The target is redox-active disulfide protein 2 from a Heimdallarchaeota archaeon.

Target sequence: MIKEIEVFGPGCAKCKALKKSAEEAVEKLGWTHVKILYNTDMADVIQRGISATPALAVDGKVVLSGRYLPVNKLVALLQESE

Starting minibinder: SDEEVEALVKIFGEAAVRILYEAAKAGDKEFVESLIDFMFKNVKSEEERRKLERFARRIERMLREVEERGEG

All structures and effects described here are computed predictions rather than measurements, and real binding may differ.

## Leucine at 23

Is binding diminished with leucine in place of the binder's Ala23? Yes, it is predicted to be. Ala23, in helix 2, makes no steady contact with the target, yet with leucine the complex cannot be modelled confidently. The larger side chain may not fit. The starting design remains the running best.

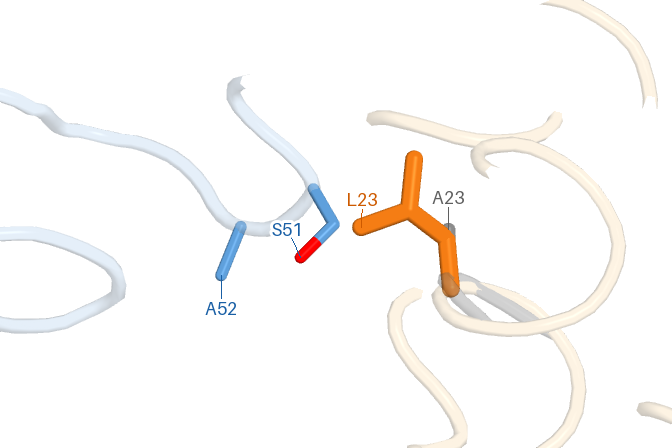
Leucine at 23, overlaid on the earlier pose near target Ser51 and Ala52, with the old side chain gray, the new one orange and target residues blue. Dashes in these pictures mark polar contacts in a single prediction; only those that persist from model to model count as bonds in the text.

## Leucine at 23, isoleucine at 31

Can I order leucine in place of Ala23 and isoleucine in place of Phe31 without losing binding? No, predicted binding drops. Phe31, in helix 3, rests against the target's Met42, Val45 and Thr53, whereas this candidate has no reliable pose. Leu23 already hurts alone, so isoleucine's share is unknown.

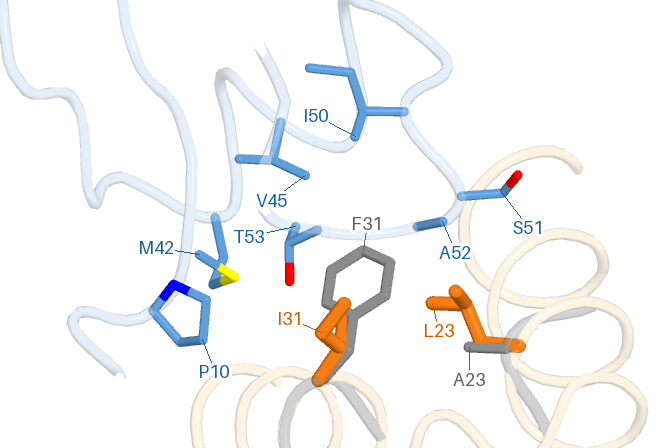
Ile31 and Leu23 overlaid on the earlier pose, near target Met42, Val45 and Thr53.

## Serine at 23

How is binding affected by serine in place of Ala23? Negatively, in the prediction, and the binder's placement is again uncertain. Serine is barely larger than alanine, so bulk cannot be the whole story here. Its polarity or weaker preference for helices may matter.

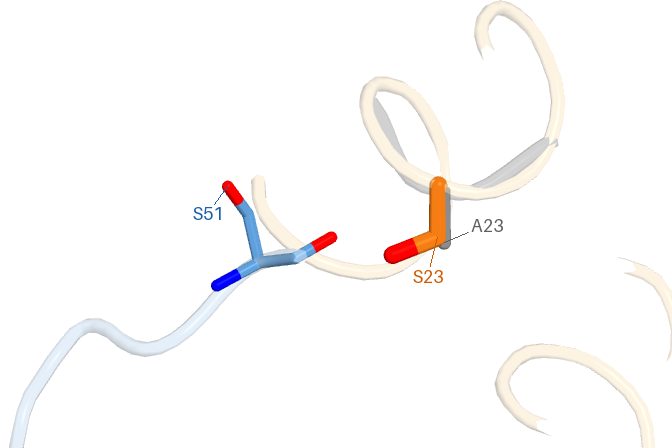
Serine at 23 overlaid on the earlier pose, near target Ser51.

## Glutamate at 16, isoleucine at 38

Imagine the running best with glutamate in place of Ala16 and isoleucine in place of Phe38: how would affinity compare? It is expected to be lower, with no dependable pose. Ala16 in helix 2 touches the target's Ile46, while Phe38 in helix 3 covers its Met42, Ala43 and Ile46. Either adding a charge or removing a ring could spoil that greasy patch.

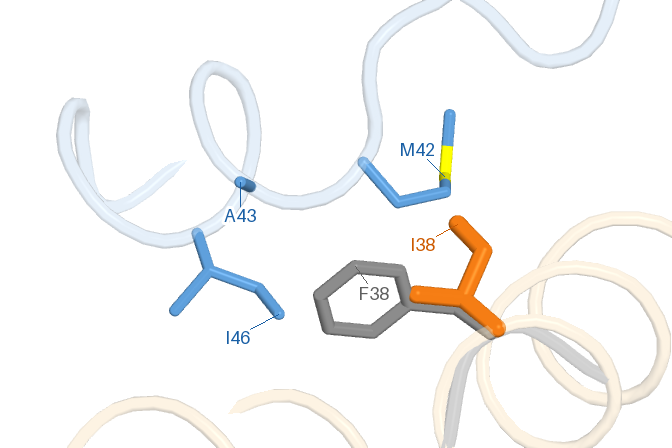
Isoleucine at 38 overlaid on the earlier pose, near target Met42, Ala43 and Ile46.

## Tyrosine at 31, alanine at 35

Does binding suffer with tyrosine in place of Phe31 and alanine in place of Leu35? Yes, predicted binding weakens, and the model cannot settle on a complex. Leu35, in helix 3, normally meets the target's Met42 and Ile46. Alanine could leave a gap there, or tyrosine's hydroxyl could be awkward to bury.

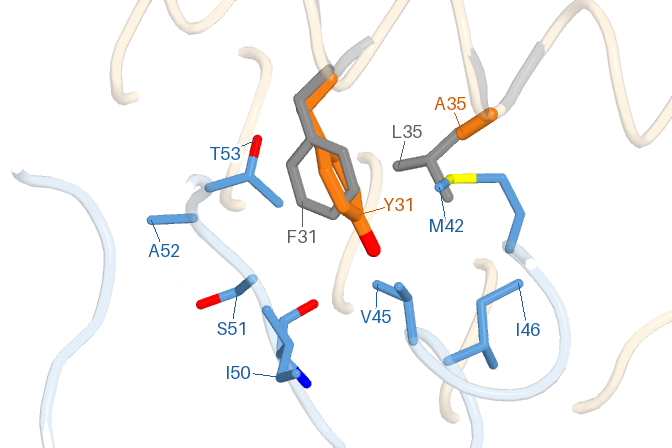
Tyr31 and Ala35 overlaid on the earlier pose, near target Met42, Val45, Ile46 and Thr53.

## Asparagine at 31

Can I safely order asparagine in place of Phe31? No, binding is expected to fall, and no trustworthy pose emerges. A small polar amide is probably a poor substitute for a ring lying against the target's nonpolar Met42 and Val45.

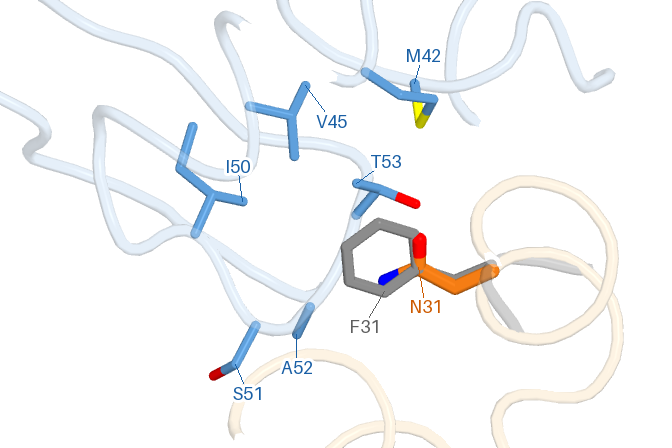
Asparagine at 31 overlaid on the earlier pose, near target Met42, Val45 and Thr53.

## Glutamate at 19 and 34

What happens to binding with glutamate in place of both Ile19 and Ser34? It weakens in the prediction, leaving the pose unresolved. Ile19 in helix 2 lies along the target's Gly49, Ile50 and Ser51 loop, and Ser34 in helix 3 touches its Met42. Burying a charge at either spot could be costly.

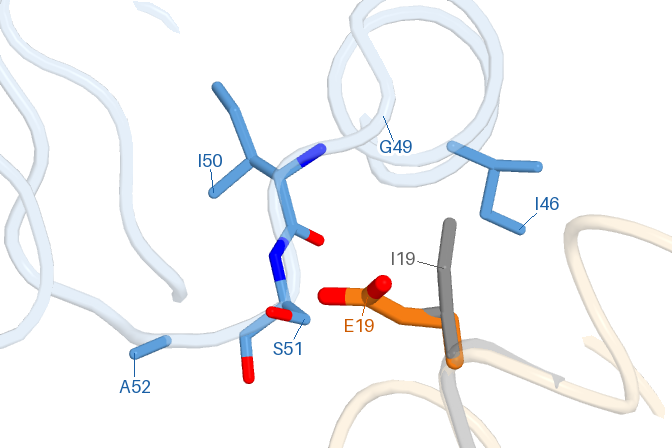
Glutamate at 19 overlaid on the earlier pose, near target Gly49, Ile50 and Ser51.

## Histidine at 23

Picture the running best with only histidine in place of Ala23: how would affinity compare? Predicted affinity is lower, and the docking is unreliable. Alanine now outperforms nonpolar, small polar and aromatic alternatives, for reasons the contacts don't reveal.

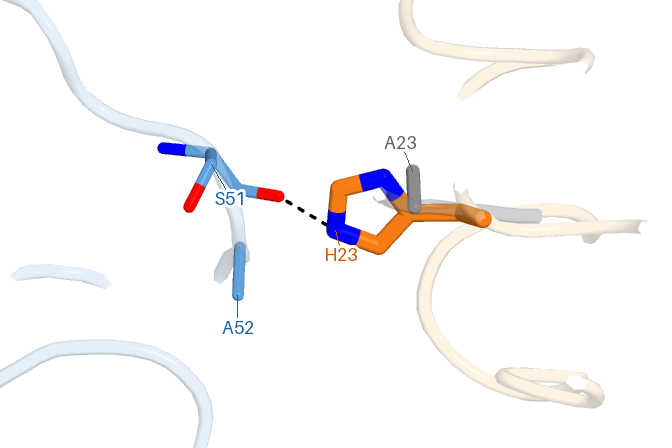
Histidine at 23, near target Ser51 and Ala52.

## Glutamine at 22, lysine at 23

Is binding diminished with glutamine in place of Glu22 and lysine in place of Ala23? Yes, according to the model, which finds no convincing pose. Glu22, in helix 2, hydrogen-bonds to the target's Ser51. Glutamine might do that less well, but the sensitivity of position 23 could explain the result by itself.

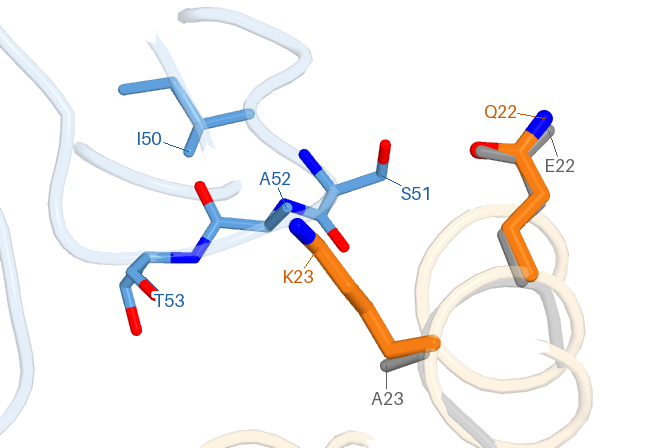
Gln22 and Lys23 overlaid on the earlier pose, near target Ser51 and Ala52.

## Valine at 19

Can I order valine in place of Ile19 without losing binding? Yes, predicted binding holds about steady. One carbon shorter, valine keeps the contact with the target's Ser51 but lets go of its Gly49 and Ile50, apparently at little cost. With no clear gain, the running best is unchanged.

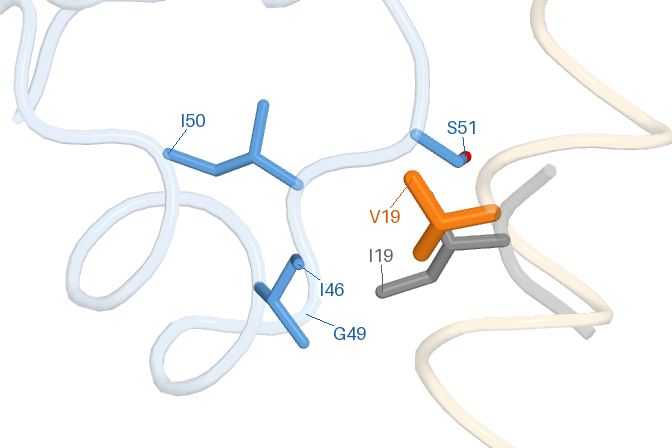
Valine at 19, near target Ile46, Gly49, Ile50 and Ser51.

## Asparagine at 26

How is binding affected by asparagine in place of Ala26? Very positively, in the prediction. Ala26, in helix 2, has no steady target contact, and asparagine just grazes the target's Ser51. A polar amide suits the edge of a loop, though so faint a touch hardly explains so large a gain. This candidate becomes the running best.

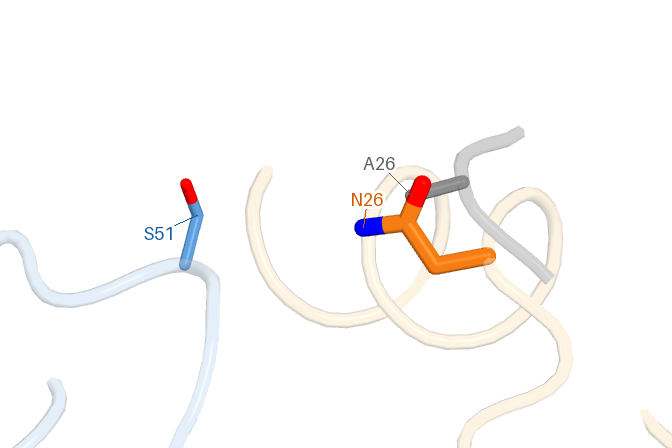
Asparagine at 26, near target Ser51.

## Valine at 19, tyrosine at 38

Imagine the running best with valine in place of Ile19 and tyrosine in place of Phe38: how would affinity compare? It is predicted to be lower. Ile19 now reaches the target's Ile46, Gly49, Ile50 and Ser51, but valine retains only Ser51. Tyrosine keeps all three of phenylalanine's partners. Since valine was neutral earlier, tyrosine's hydroxyl is a suspect, although this pair cannot prove it.

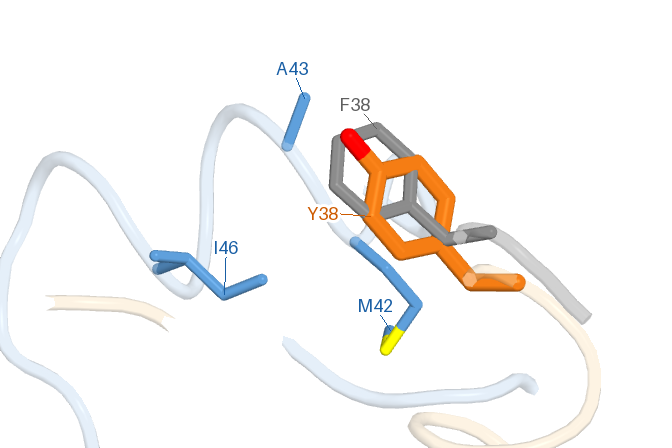
Tyrosine at 38, near target Met42, Ala43 and Ile46.

## Alanine at 34

Is binding diminished with alanine in place of Ser34? No, it is predicted to be enhanced. Both residues touch the target's Met42, but a methyl group is probably a better neighbour for methionine than a hydroxyl, and alanine also favors helices. Ala34 joins Asn26 in the running best.

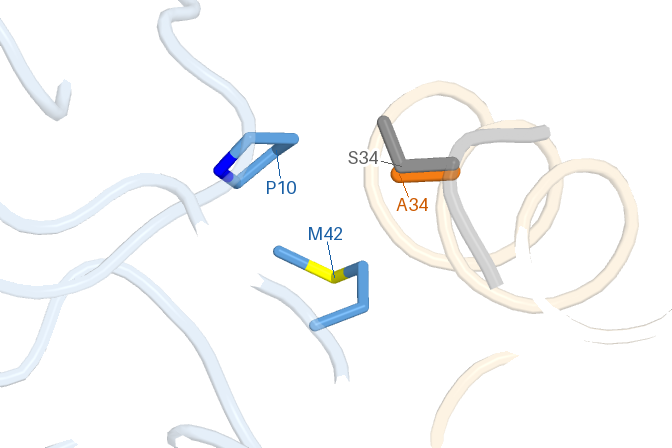
Alanine at 34, near target Pro10 and Met42.

## Asparagine at 22, methionine at 34

Can I order asparagine in place of Glu22 and methionine in place of Ala34 without worry? No, predicted binding drops sharply and the pose becomes uncertain. In the running best, Glu22 leans on the target's Ser51 and Ala34 on its Met42. Asparagine may be too short or methionine too bulky, and neither is tested alone.

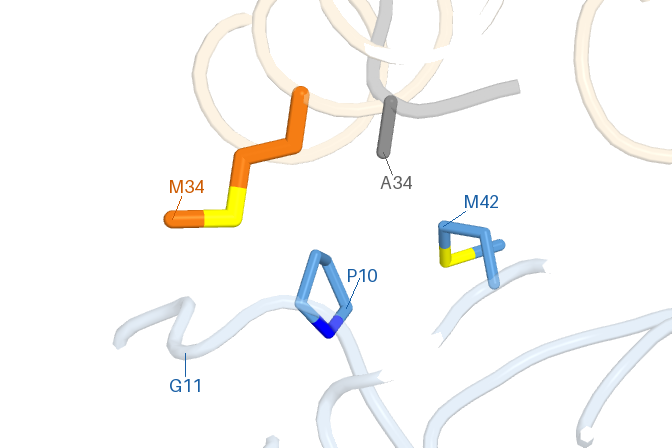
Methionine at 34, near target Pro10, Gly11 and Met42.

## Valine at 19, leucine at 31

How does binding respond to valine in place of Ile19 and leucine in place of Phe31? Positively, the model predicts. Val19 keeps the target's Ile46, Gly49 and Ser51, losing Ile50. Leu31 keeps the target's Met42, Ser51 and Thr53, giving up Val45 and Ala52.

Two hydrogen bonds appear, from the binder's Asn26 to the backbone of target Ser51 and from the binder's Asp28 to the backbone of target Thr53. The smaller side chains may let that loop sit closer. Both replacements enter the running best.

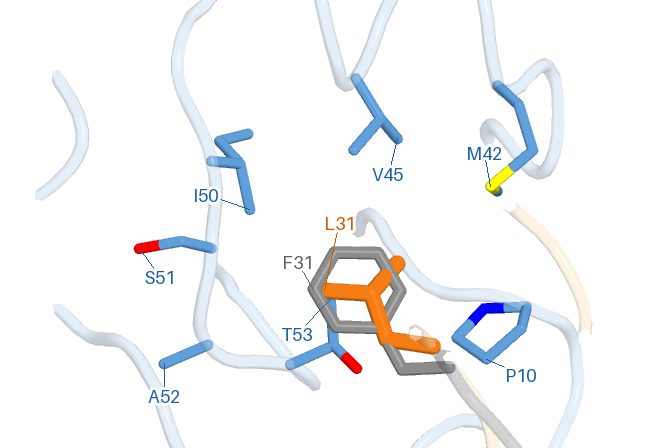
Leucine at 31, near target Met42, Ser51 and Thr53.

## Alanine at 43

Suppose the running best carries alanine in place of its own Val43: how would affinity compare? Predicted affinity is roughly unchanged. This position lies in a binder loop, and neither residue makes steady contact with the target. Valine stays.

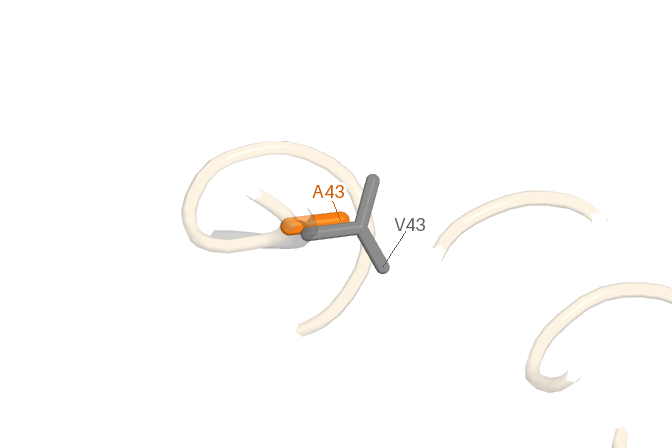
Alanine at binder position 43, with no target residue close enough to draw.

## Isoleucine at 31

Is binding diminished with isoleucine in place of Leu31? Yes, greatly, in the prediction. Isoleucine keeps the target's Thr53 but loses its Met42 and Ser51. The two side chains are isomers, so shape is the likely cause: isoleucine branches next to the backbone, while leucine branches farther out. Leucine stays.

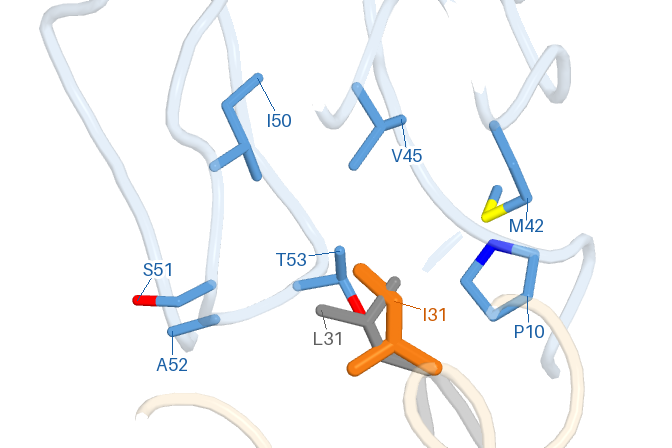
Isoleucine at 31, near target Met42, Ser51 and Thr53.

## Phenylalanine at 31

Can I order phenylalanine in place of Leu31 without losing binding? No, a large drop is predicted. The ring keeps leucine's partners and adds the target's Val45. Nearby, the binder's Glu22 regains its hydrogen bond to target Ser51, and its Val19 shifts from target Gly49 to Ile50. However, Asn26 loses its bond to the Ser51 backbone, suggesting that the ring nudges the interface out of a better arrangement.

This candidate isolates position 31: alongside Val19, leucine clearly beats phenylalanine and is kept.

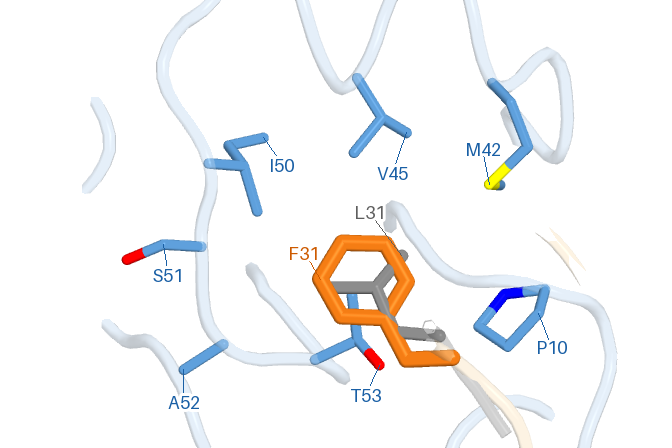
Phenylalanine at 31, near target Met42, Val45, Ser51 and Thr53.

## Aspartate at 4, alanine at 66

How is binding affected by aspartate in place of Glu4 and alanine in place of Val66? It isn't, really, as far as the model can tell. These positions, in helices 1 and 4, have no steady target contacts before or after. Neither replacement is kept.

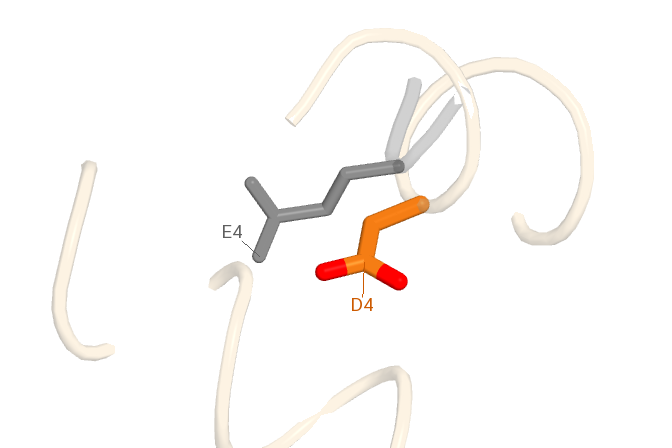
Aspartate at 4, with no target residue close enough to draw.

## What this target wants

The best design overall carries Val19, Asn26, Leu31 and Ala34. Its interface is modelled confidently, and it is predicted to bind far better than the start.

Final sequence: SDEEVEALVKIFGEAAVRVLYEAAKNGDKELVEALIDFMFKNVKSEEERRKLERFARRIERMLREVEERGEG

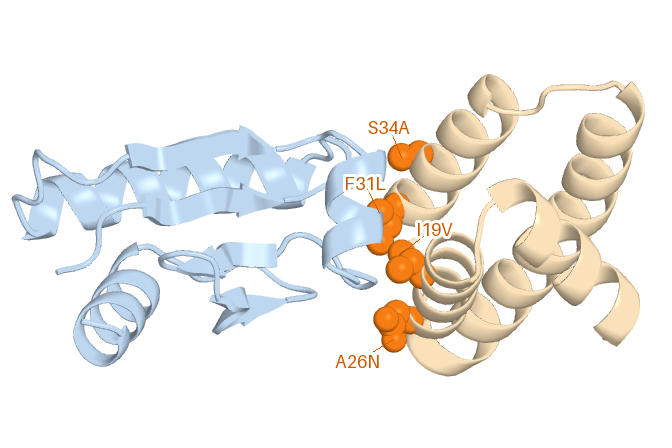
The final complex, with the target pale blue, the binder pale orange and side chains that differ from the start as orange spheres.

The predictions favor nonpolar cover for the target's Met42, Ala43 and Ile46, supplied by binder helices 2 and 3. Position 31 is especially selective: leucine does far better than isoleucine or phenylalanine in the final setting, and asparagine does poorly in the starting one. Position 34 prefers alanine to serine, and position 19 accepts valine or isoleucine. Ala16, Leu35 and Phe38 complete the patch and seem worth keeping, though each is changed only in a pair.

Along the target's loop, the predictions favor short polar side chains: the binder's Asn26 bonds to the Ser51 backbone, and its Asp28 to both the backbone and side chain of Thr53. The binder's Glu30 also rests against the target's Cys12, although neither Asp28 nor Glu30 is varied.

The predictions argue against replacing Ala23 and, more tentatively, against replacing Glu22 or putting charges into the nonpolar patch. For this target, they favor a side chain that fits with its neighbours over one that simply touches more residues.